Tuning a nanobody against a tRNA 2-thiouridine-synthesizing protein

The target is a tRNA 2-thiouridine-synthesizing protein from Pseudoalteromonas: MILHIFSLPLSSYKLNELMIQQQDSILLTSDACYSAANFVSTFSNCKLYALETDIKARGVQTQHLELITDEQWVELIVQSKQHITW

The starting binder is a nanobody of 119 residues: QVQLQESGGGLVQAGGSLRLSCAASGYTSSIGITAWYRQAPGKEREFVAAILSSGRTNYADSVKGRFTISRDNAKNTVYLQMNSLKPEDTAVYYCAAVSLRRREVYQYWGQGTQVTVSS

A model of the two together, with the target as the first chain:
Amino acid sequence: MILHIFSLPLSSYKLNELMIQQQDSILLTSDACYSAANFVSTFSNCKLYALETDIKARGVQTQHLELITDEQWVELIVQSKQHITW
Amino acid sequence: QVQLQESGGGLVQAGGSLRLSCAASGYTSSIGITAWYRQAPGKEREFVAAILSSGRTNYADSVKGRFTISRDNAKNTVYLQMNSLKPEDTAVYYCAAVSLRRREVYQYWGQGTQVTVSS
């Protein structure tokens, strides 16, 4: 499992479907949280997370992703085979 | 920058015990989690145990009840107490730390320490 970390809205990236596999996980941070619905619809087969503080700070309502703390973020890093920050 | 130095590895008979140490130096205040991994010859590196800055711990199922991770904040050192050792525990053990700073993730690795468990 690879953890993919995004910090900008989905439209800021030029992604290829082969870059992210179904078994991978996605973490939304910072301004990526504004695109939460777009990430959920695009990567519906992946496990999705978002930082709780970043979601709350932006007033975003979210469904179909798990809100996590900084502590849970470092746990995900330790448990992942590799992490990639886009 | 964070530097990690493992120590305490060696040869031990099955059923024996070892304590590994992971001494951290540099900017250690931003470390959120410290973990032990191991890699046996011909195998992928696998998670063993972790301790969070909060003190909460996690263990791989294969070591639960036999290994204990702990931390001494005064010495900036994390320990792995390994009891009831089995030949299957033979591996190079690596210490790793993950820091979060200004929304950035930094992961640091030690050089590894050999643990060999003979029957």
């Amino acid at each position: 499992m690879i953890l993919h970390i995004f910090s900008l809205p989905l439209s800021s990236y030029k992604l290829n479907e082969l870059m992210i596999q179904q078994q991978d996980s996605i973490l939304l941070t910072s301004d990526a949280c504004y695109s939460a619905a777009n990430f959920v619809s695009t990567f519906s087969n992946c496990k999705l997370y978002a930082l709780e503080t970043d979601i709350k700070a932006r007033g975003v309502q979210t469904q179909h992703l798990e809100l996590i703390t900084d502590e849970q973020w470092v746990e995900l890093i330790v448990q992942s085979k590799q992490h990639i920050t886009w | 920058q964070v530097q990690l130095q493992e120590s305490g590895g060696g040869l031990v008979q099955a059923g024996g015990s070892l304590r590994l140490s992971c001494a951290a130096s540099g900017y250690t205040s931003s470390i959120g989690i410290t973990a032990w991994y191991r890699q046996a010859p011909g195998k992928e590196r696998e998670f063993v145990a972790a301790i969070l800055s909060s003190g909460r711990t996690n263990y791989a199922d294969s070591v639960k009840g036999r290994f204990t991770i702990s931390r001494d904040n005064a010495k900036n050192t994390v320990y792995l107490q390994m009891n009831s050792l089995k030949p299957e525990d033979t591996a190079v053990y690596y210490c790793a730390a993950v820091s979060l700073r200004r929304r950035e993730v930094y992961q640091y690795w030690g050089q590894g320490t050999q643990v060999t468990v003979s029957s």

The site centres on a target helix that presents acidic Asp70, Glu71 and Glu75 alongside hydrophobic Trp73, Val74, Ile77 and Val78. The nanobody meets it with its three binding loops, CDR1 to CDR3, and part of its framework. Residues are numbered sequentially along each chain, with no antibody scheme. All the structures and outcomes here come from computer prediction, and none was measured.

Each design makes substitutions in the reference, meaning the best nanobody so far. The first is Arg56→Leu + Arg103→Tyr. In the starting nanobody, Arg56 of CDR2 forms salt bridges with target Glu71 and Glu75, and Arg103 of CDR3 forms one with target Asp54. The design ranks far worse, and it cannot be placed on the target with confidence. Losing positive charge opposite these acids is a likely cause, though the two substitutions cannot be judged separately.

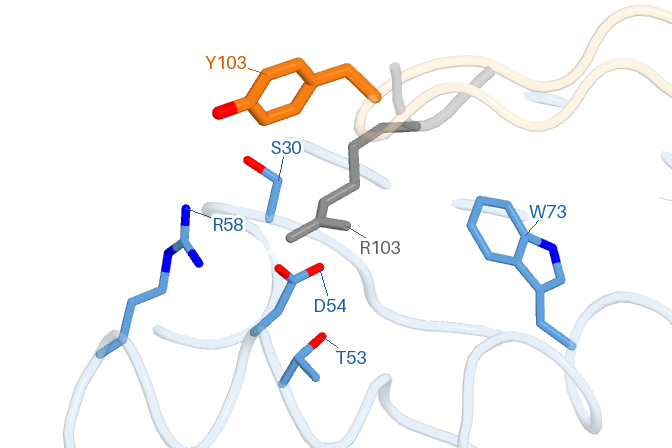
Arg103→Tyr near target Thr53, Asp54 and Trp73, with the old side chain gray, the new one orange and target residues blue. The close-ups each come from a single predicted structure, whose polar contacts are dashed; the description keeps to bonds found in a majority of the models.

Asn58→Gln + Arg102→Gly changes the same two loops. Asn58 hydrogen-bonds to target Glu75, while Arg102 has no lasting contact. This design is superior by the score and becomes the reference, so both substitutions carry forward. Gln58, one carbon longer, keeps the bond to Glu75, lies against that residue and also bonds to target Gln79. Gly102 only grazes target Trp73. Elsewhere, nanobody Phe47 gains contact with Gln79, and Arg103 now rests against target Leu51 and hydrogen-bonds to target Thr53. The benefit could come from glutamine's reach, from glycine letting CDR3 settle differently, or from both.

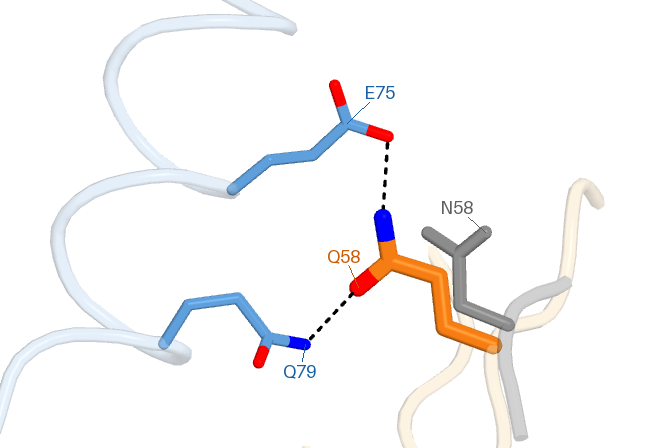
Asn58→Gln beside target Glu75 and Gln79.

Ile33→Val takes a carbon from a CDR1 side chain that sits against target Val74, Glu75 and Val78. The ranking is about the same, and the reference stays. Val33 loses touch with Glu75 but still meets both valines, which suggests that the hydrophobic contacts are the useful ones here.

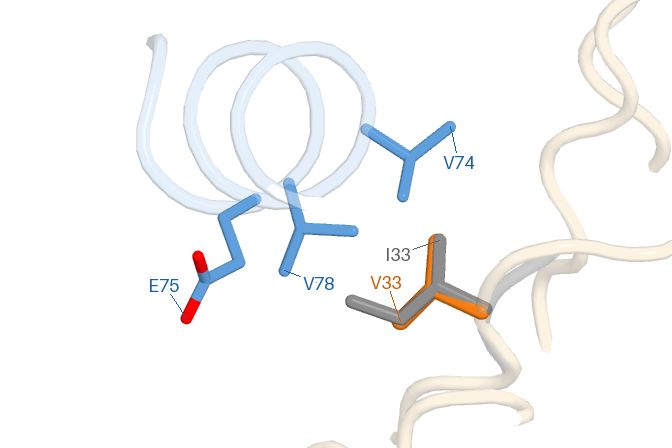
Ile33→Val facing target Val74, Glu75 and Val78.

In Arg56→Lys + Val98→Tyr, the old arginine pairs with target Glu71 and Glu75, and the old valine, in CDR3, nestles against target Val74 and Ile77. Computed binding goes down sharply, with no reliable complex to inspect. Lysine keeps the charge, so crowding by tyrosine is a tempting explanation, but lysine may also fail to reproduce arginine's hydrogen bonds.

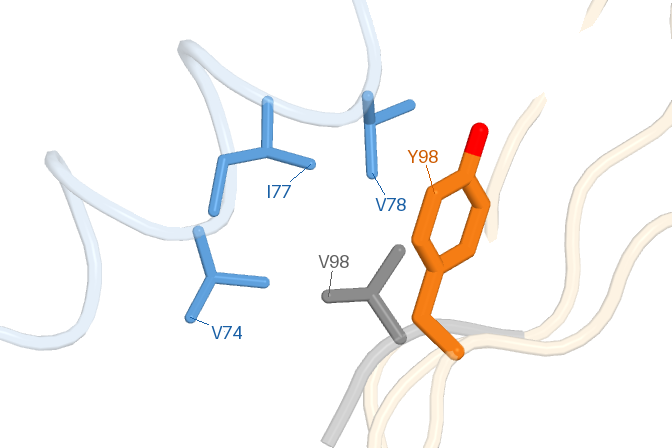
Val98→Tyr with target Val74, Ile77 and Val78.

Val98→Ala, on its own, shortens the side chain that meets target Val74 and Ile77. The result is far inferior by the score, and the nanobody's position becomes uncertain. Valine's two methyl groups probably fill space against the hydrophobic face of the helix that alanine leaves empty.

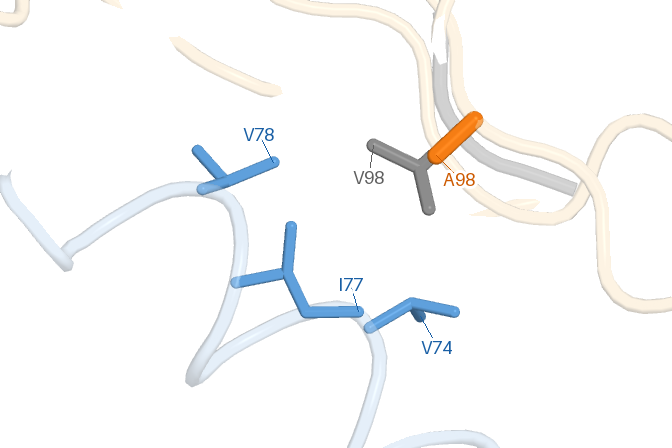
Val98→Ala laid onto the reference pose, near target Val74, Ile77 and Val78.

Ile33→Val + Gly102→Asn revisits the isoleucine on target Val74, Glu75 and Val78, and replaces the glycine that brushes target Trp73. Computed binding is essentially level, and neither substitution is kept. Val33 again touches both valines, Asn102 finds no stable partner, and nanobody Gln58 stops packing against Glu75. Apparently the nanobody does not strictly need glycine at 102.

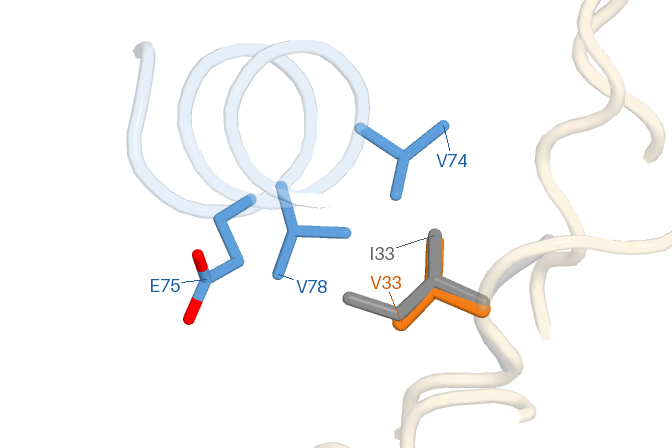
Ile33→Val, as part of this pair, beside target Val74, Glu75 and Val78.

Ser54→Asn exchanges a CDR2 serine, hydrogen-bonded to target Glu71, for a larger polar residue. It ranks much worse and yields no trustworthy arrangement of the two chains. Asparagine can also donate hydrogen bonds, so the position may depend on serine's small size or the exact placement of its hydroxyl.

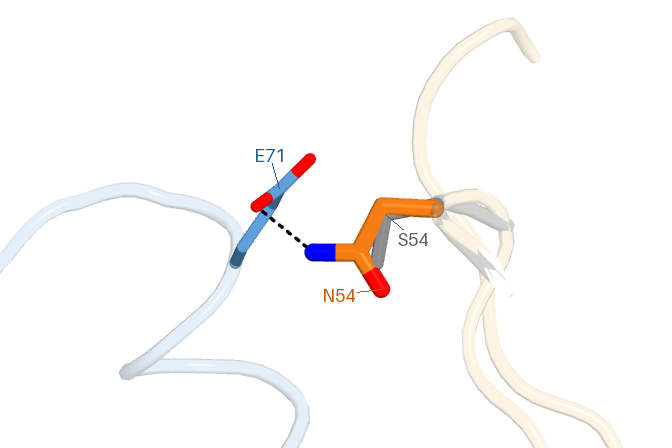
Ser54→Asn next to target Glu71.

Also in CDR2, Ala50→Glu replaces a residue that just skims target Val78. Computed binding goes a long way down, and the prediction does not settle on a complex. Glutamate would bring bulk toward Val78 and negative charge toward target Glu75, either of which could be costly. A residue with little contact may still have little room for change.

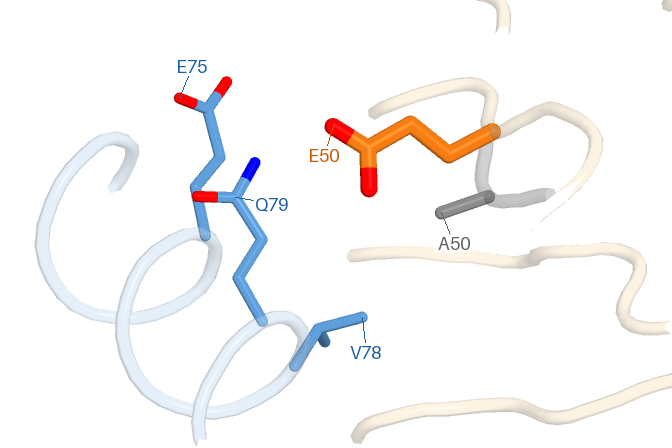
Ala50→Glu with target Glu75, Val78 and Gln79.

Gly102→Pro alters the CDR3 glycine in marginal contact with target Trp73. By the score this design is greatly inferior, and its binding mode is unresolved. So faint a contact hardly explains that. Since arginine, glycine and asparagine all allow a modelled complex, proline's restricted backbone probably disturbs the shape of the loop.

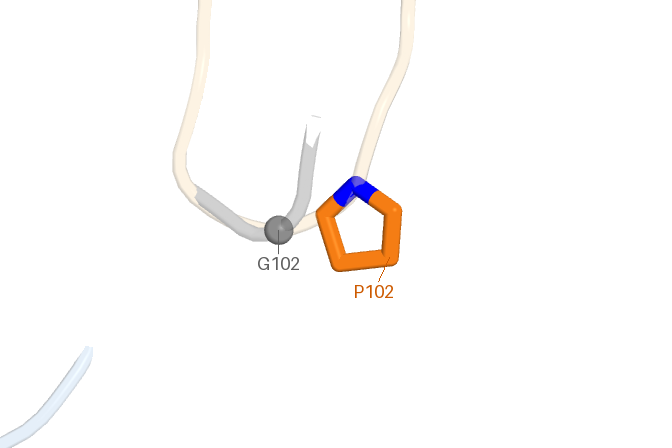
Gly102→Pro laid onto the reference pose, with no target residue close enough to draw.

Ile33→Phe + Ala35→Trp puts two aromatic residues into CDR1. Ile33 lies on target Val74, Glu75 and Val78, and Ala35 also touches Val78. The pair ranks far worse, without a dependable placement. Both old side chains already reach the helix, so large rings may prop the surfaces apart, although either one could be responsible.

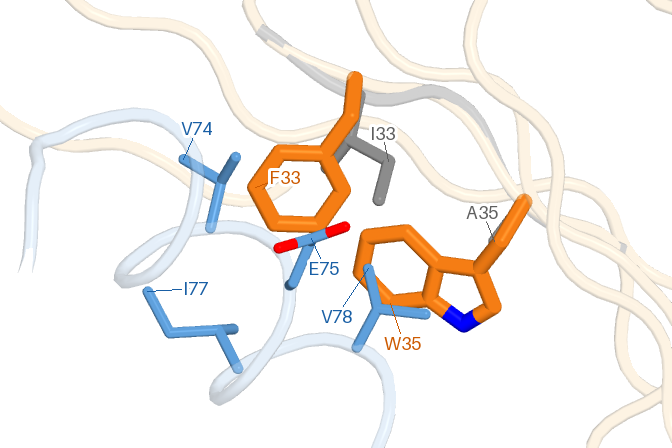
Ile33→Phe + Ala35→Trp laid onto the reference pose, by target Val74, Glu75, Ile77 and Val78.

Arg56→Thr changes only the arginine that bridges target Glu71 and Glu75. Computed binding goes down, though less steeply than with the earlier pairs involving this position. A complex is still predicted, but Thr56 makes no consistent contact in it. Short and neutral, threonine seems unable to stand in for the salt bridges, which appear helpful without being essential for docking.

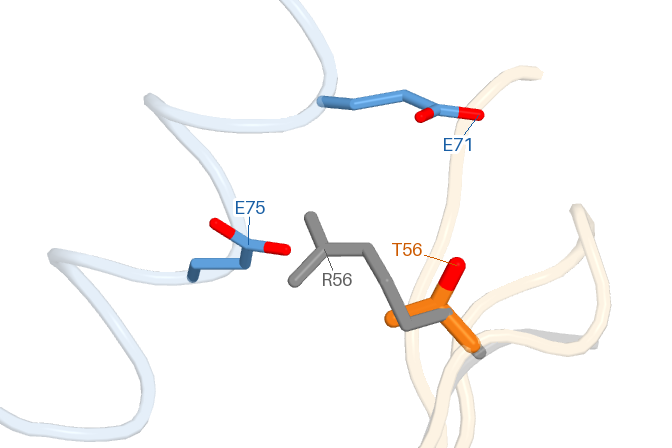
Arg56→Thr opposite target Glu71 and Glu75.

With Ala35→Gly + Leu100→Val, two side chains get smaller. Ala35 touches target Val78, and Leu100 of CDR3 lies across target Asp70, Trp73 and Val74. The design is much inferior by the score, and no convincing complex emerges. Each substitution removes carbon from a packing contact, so a looser fit is plausible, but their shares are unknown.

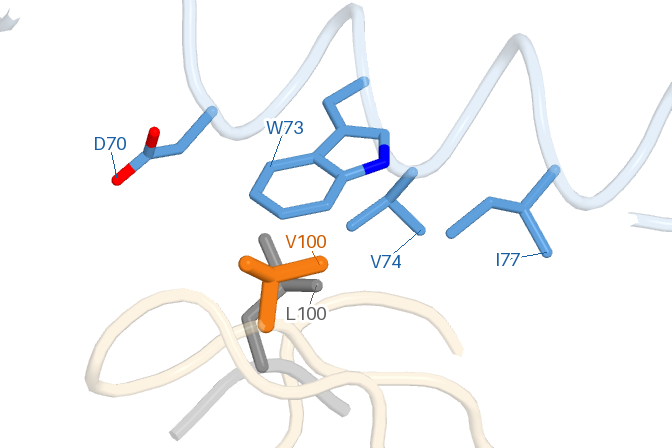
Leu100→Val among target Asp70, Trp73, Val74 and Ile77.

Val98→Ala + Arg103→Phe stays within CDR3. Val98 contacts target Val74 and Ile77. In the reference, Arg103 runs along target Leu51 and Trp73, hydrogen-bonds to Thr53 and pairs with Asp54. This one ranks far worse and cannot be docked reliably. Val98→Ala had that effect alone, so the result says little about phenylalanine.

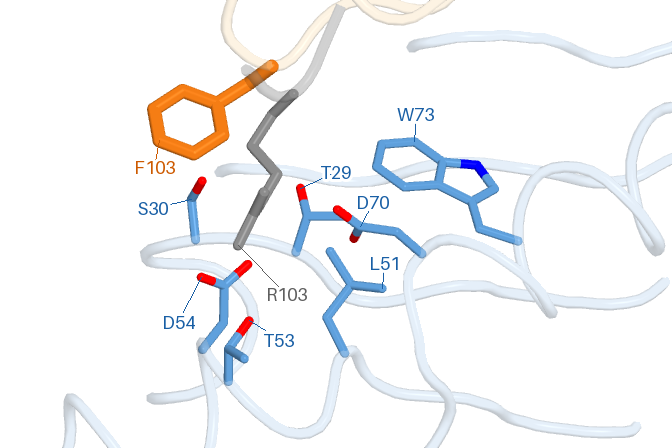
Arg103→Phe laid onto the reference pose, near target Leu51, Thr53, Asp54 and Trp73.

Leu52→Ala trims a CDR2 side chain that leans on target Glu71 and Glu75. Computed binding goes up, and Ala52 joins Gln58 and Gly102 in the new reference. Alanine touches only Glu71, and nanobody Gln58 loses its hydrogen bond to Glu75, so the contacts do not explain the gain. One possibility is that a bulky, oily leucine crowds the two glutamates or shields their charges from water.

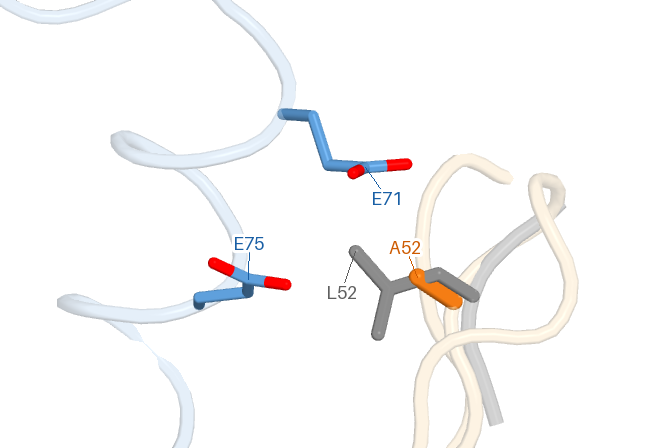
Leu52→Ala beside target Glu71 and Glu75.

Arg103→Gln swaps a charged side chain for a shorter, neutral one. In the new reference, Arg103 forms salt bridges with both target Asp54 and Asp70, while still contacting target Leu51, Thr53 and Trp73. The design ranks much worse, leaving no credible model of the interface. This substitution isolates the arginine, and suggests that hydrogen-bonding ability cannot make up for its charge and reach.

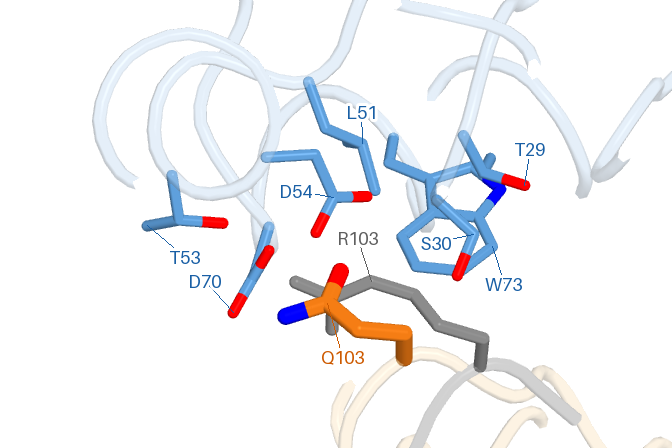
Arg103→Gln with target Leu51, Thr53, Asp54, Asp70 and Trp73.

Ala52→Phe + Arg103→Gly enlarges the residue touching target Glu71 and removes the side chain paired with target Asp54 and Asp70. Computed binding drops heavily, and the prediction is unsure where the nanobody sits. Losing the arginine may be enough to explain this, so any cost of the ring at 52 remains unclear.

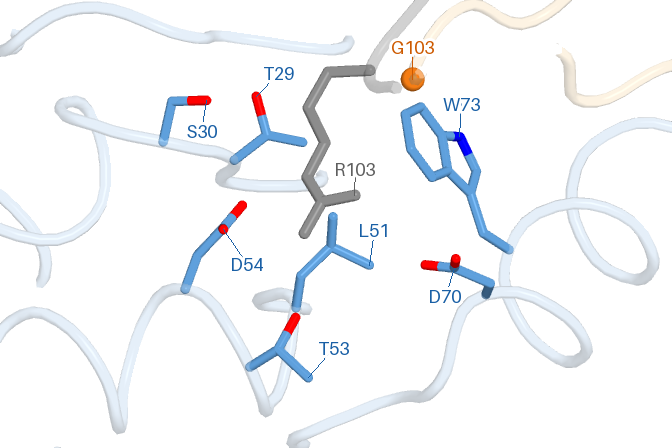
Arg103→Gly laid onto the reference pose, near target Thr53, Asp54, Asp70 and Trp73.

Val98→Trp + Arg103→Asn replaces the valine on target Val74 and Ile77 together with the arginine that bridges target Asp54 and Asp70. It is far inferior by the score, with no well-defined complex. Tryptophan may be too large for valine's space, and asparagine lacks arginine's charge and length, but the two effects are entangled.

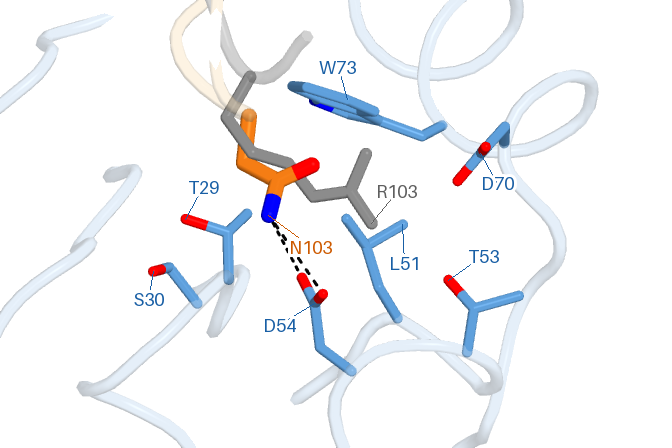
Arg103→Asn beside target Thr53, Asp54, Asp70 and Trp73.

The best design overall carries Leu52→Ala + Asn58→Gln + Arg102→Gly. It ranks far better than the starting nanobody, and its interface is predicted with moderate confidence.

Its sequence is: QVQLQESGGGLVQAGGSLRLSCAASGYTSSIGITAWYRQAPGKEREFVAAIASSGRTQYADSVKGRFTISRDNAKNTVYLQMNSLKPEDTAVYYCAAVSLRGREVYQYWGQGTQVTVSS

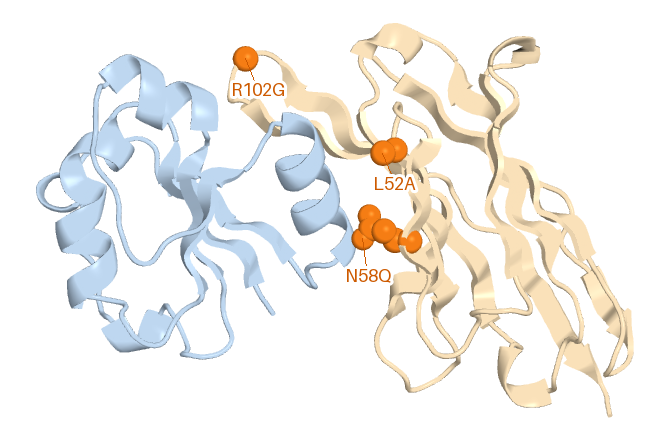
The final complex, with the target pale blue, the nanobody pale orange and the side chains that differ from the start as orange spheres.

Against this target, the predictions favor a closely fitted hydrophobic centre. Nanobody Ile33, Ala35, Tyr37 and Phe47 gather around target Val78, while Val98, Leu100 and Val105 cover target Trp73, Val74 and Ile77. Valine serves about as well as isoleucine at 33, but shrinking Val98 to alanine is strongly disfavored. Designs with aromatic rings at 33, 35 or 98 also rank poorly, although those rings appear only in paired substitutions.

Around that centre, the predictions favor polar side chains matched to the target. They prefer arginine at nanobody position 103 for target Asp54 and Asp70, arginine at 56 for target Glu71 and Glu75, and serine at 54 for Glu71. Nanobody Glu44 pairs with target Lys81, though it is never varied. Alanine is preferred over leucine at 52, and Gln58 with Gly102 is favored as a pair. The substitutions to avoid, by these predictions, include removing either interface arginine, enlarging Ser54 to asparagine, placing glutamate at 50 near the acidic helix, and constraining CDR3 with proline at 102.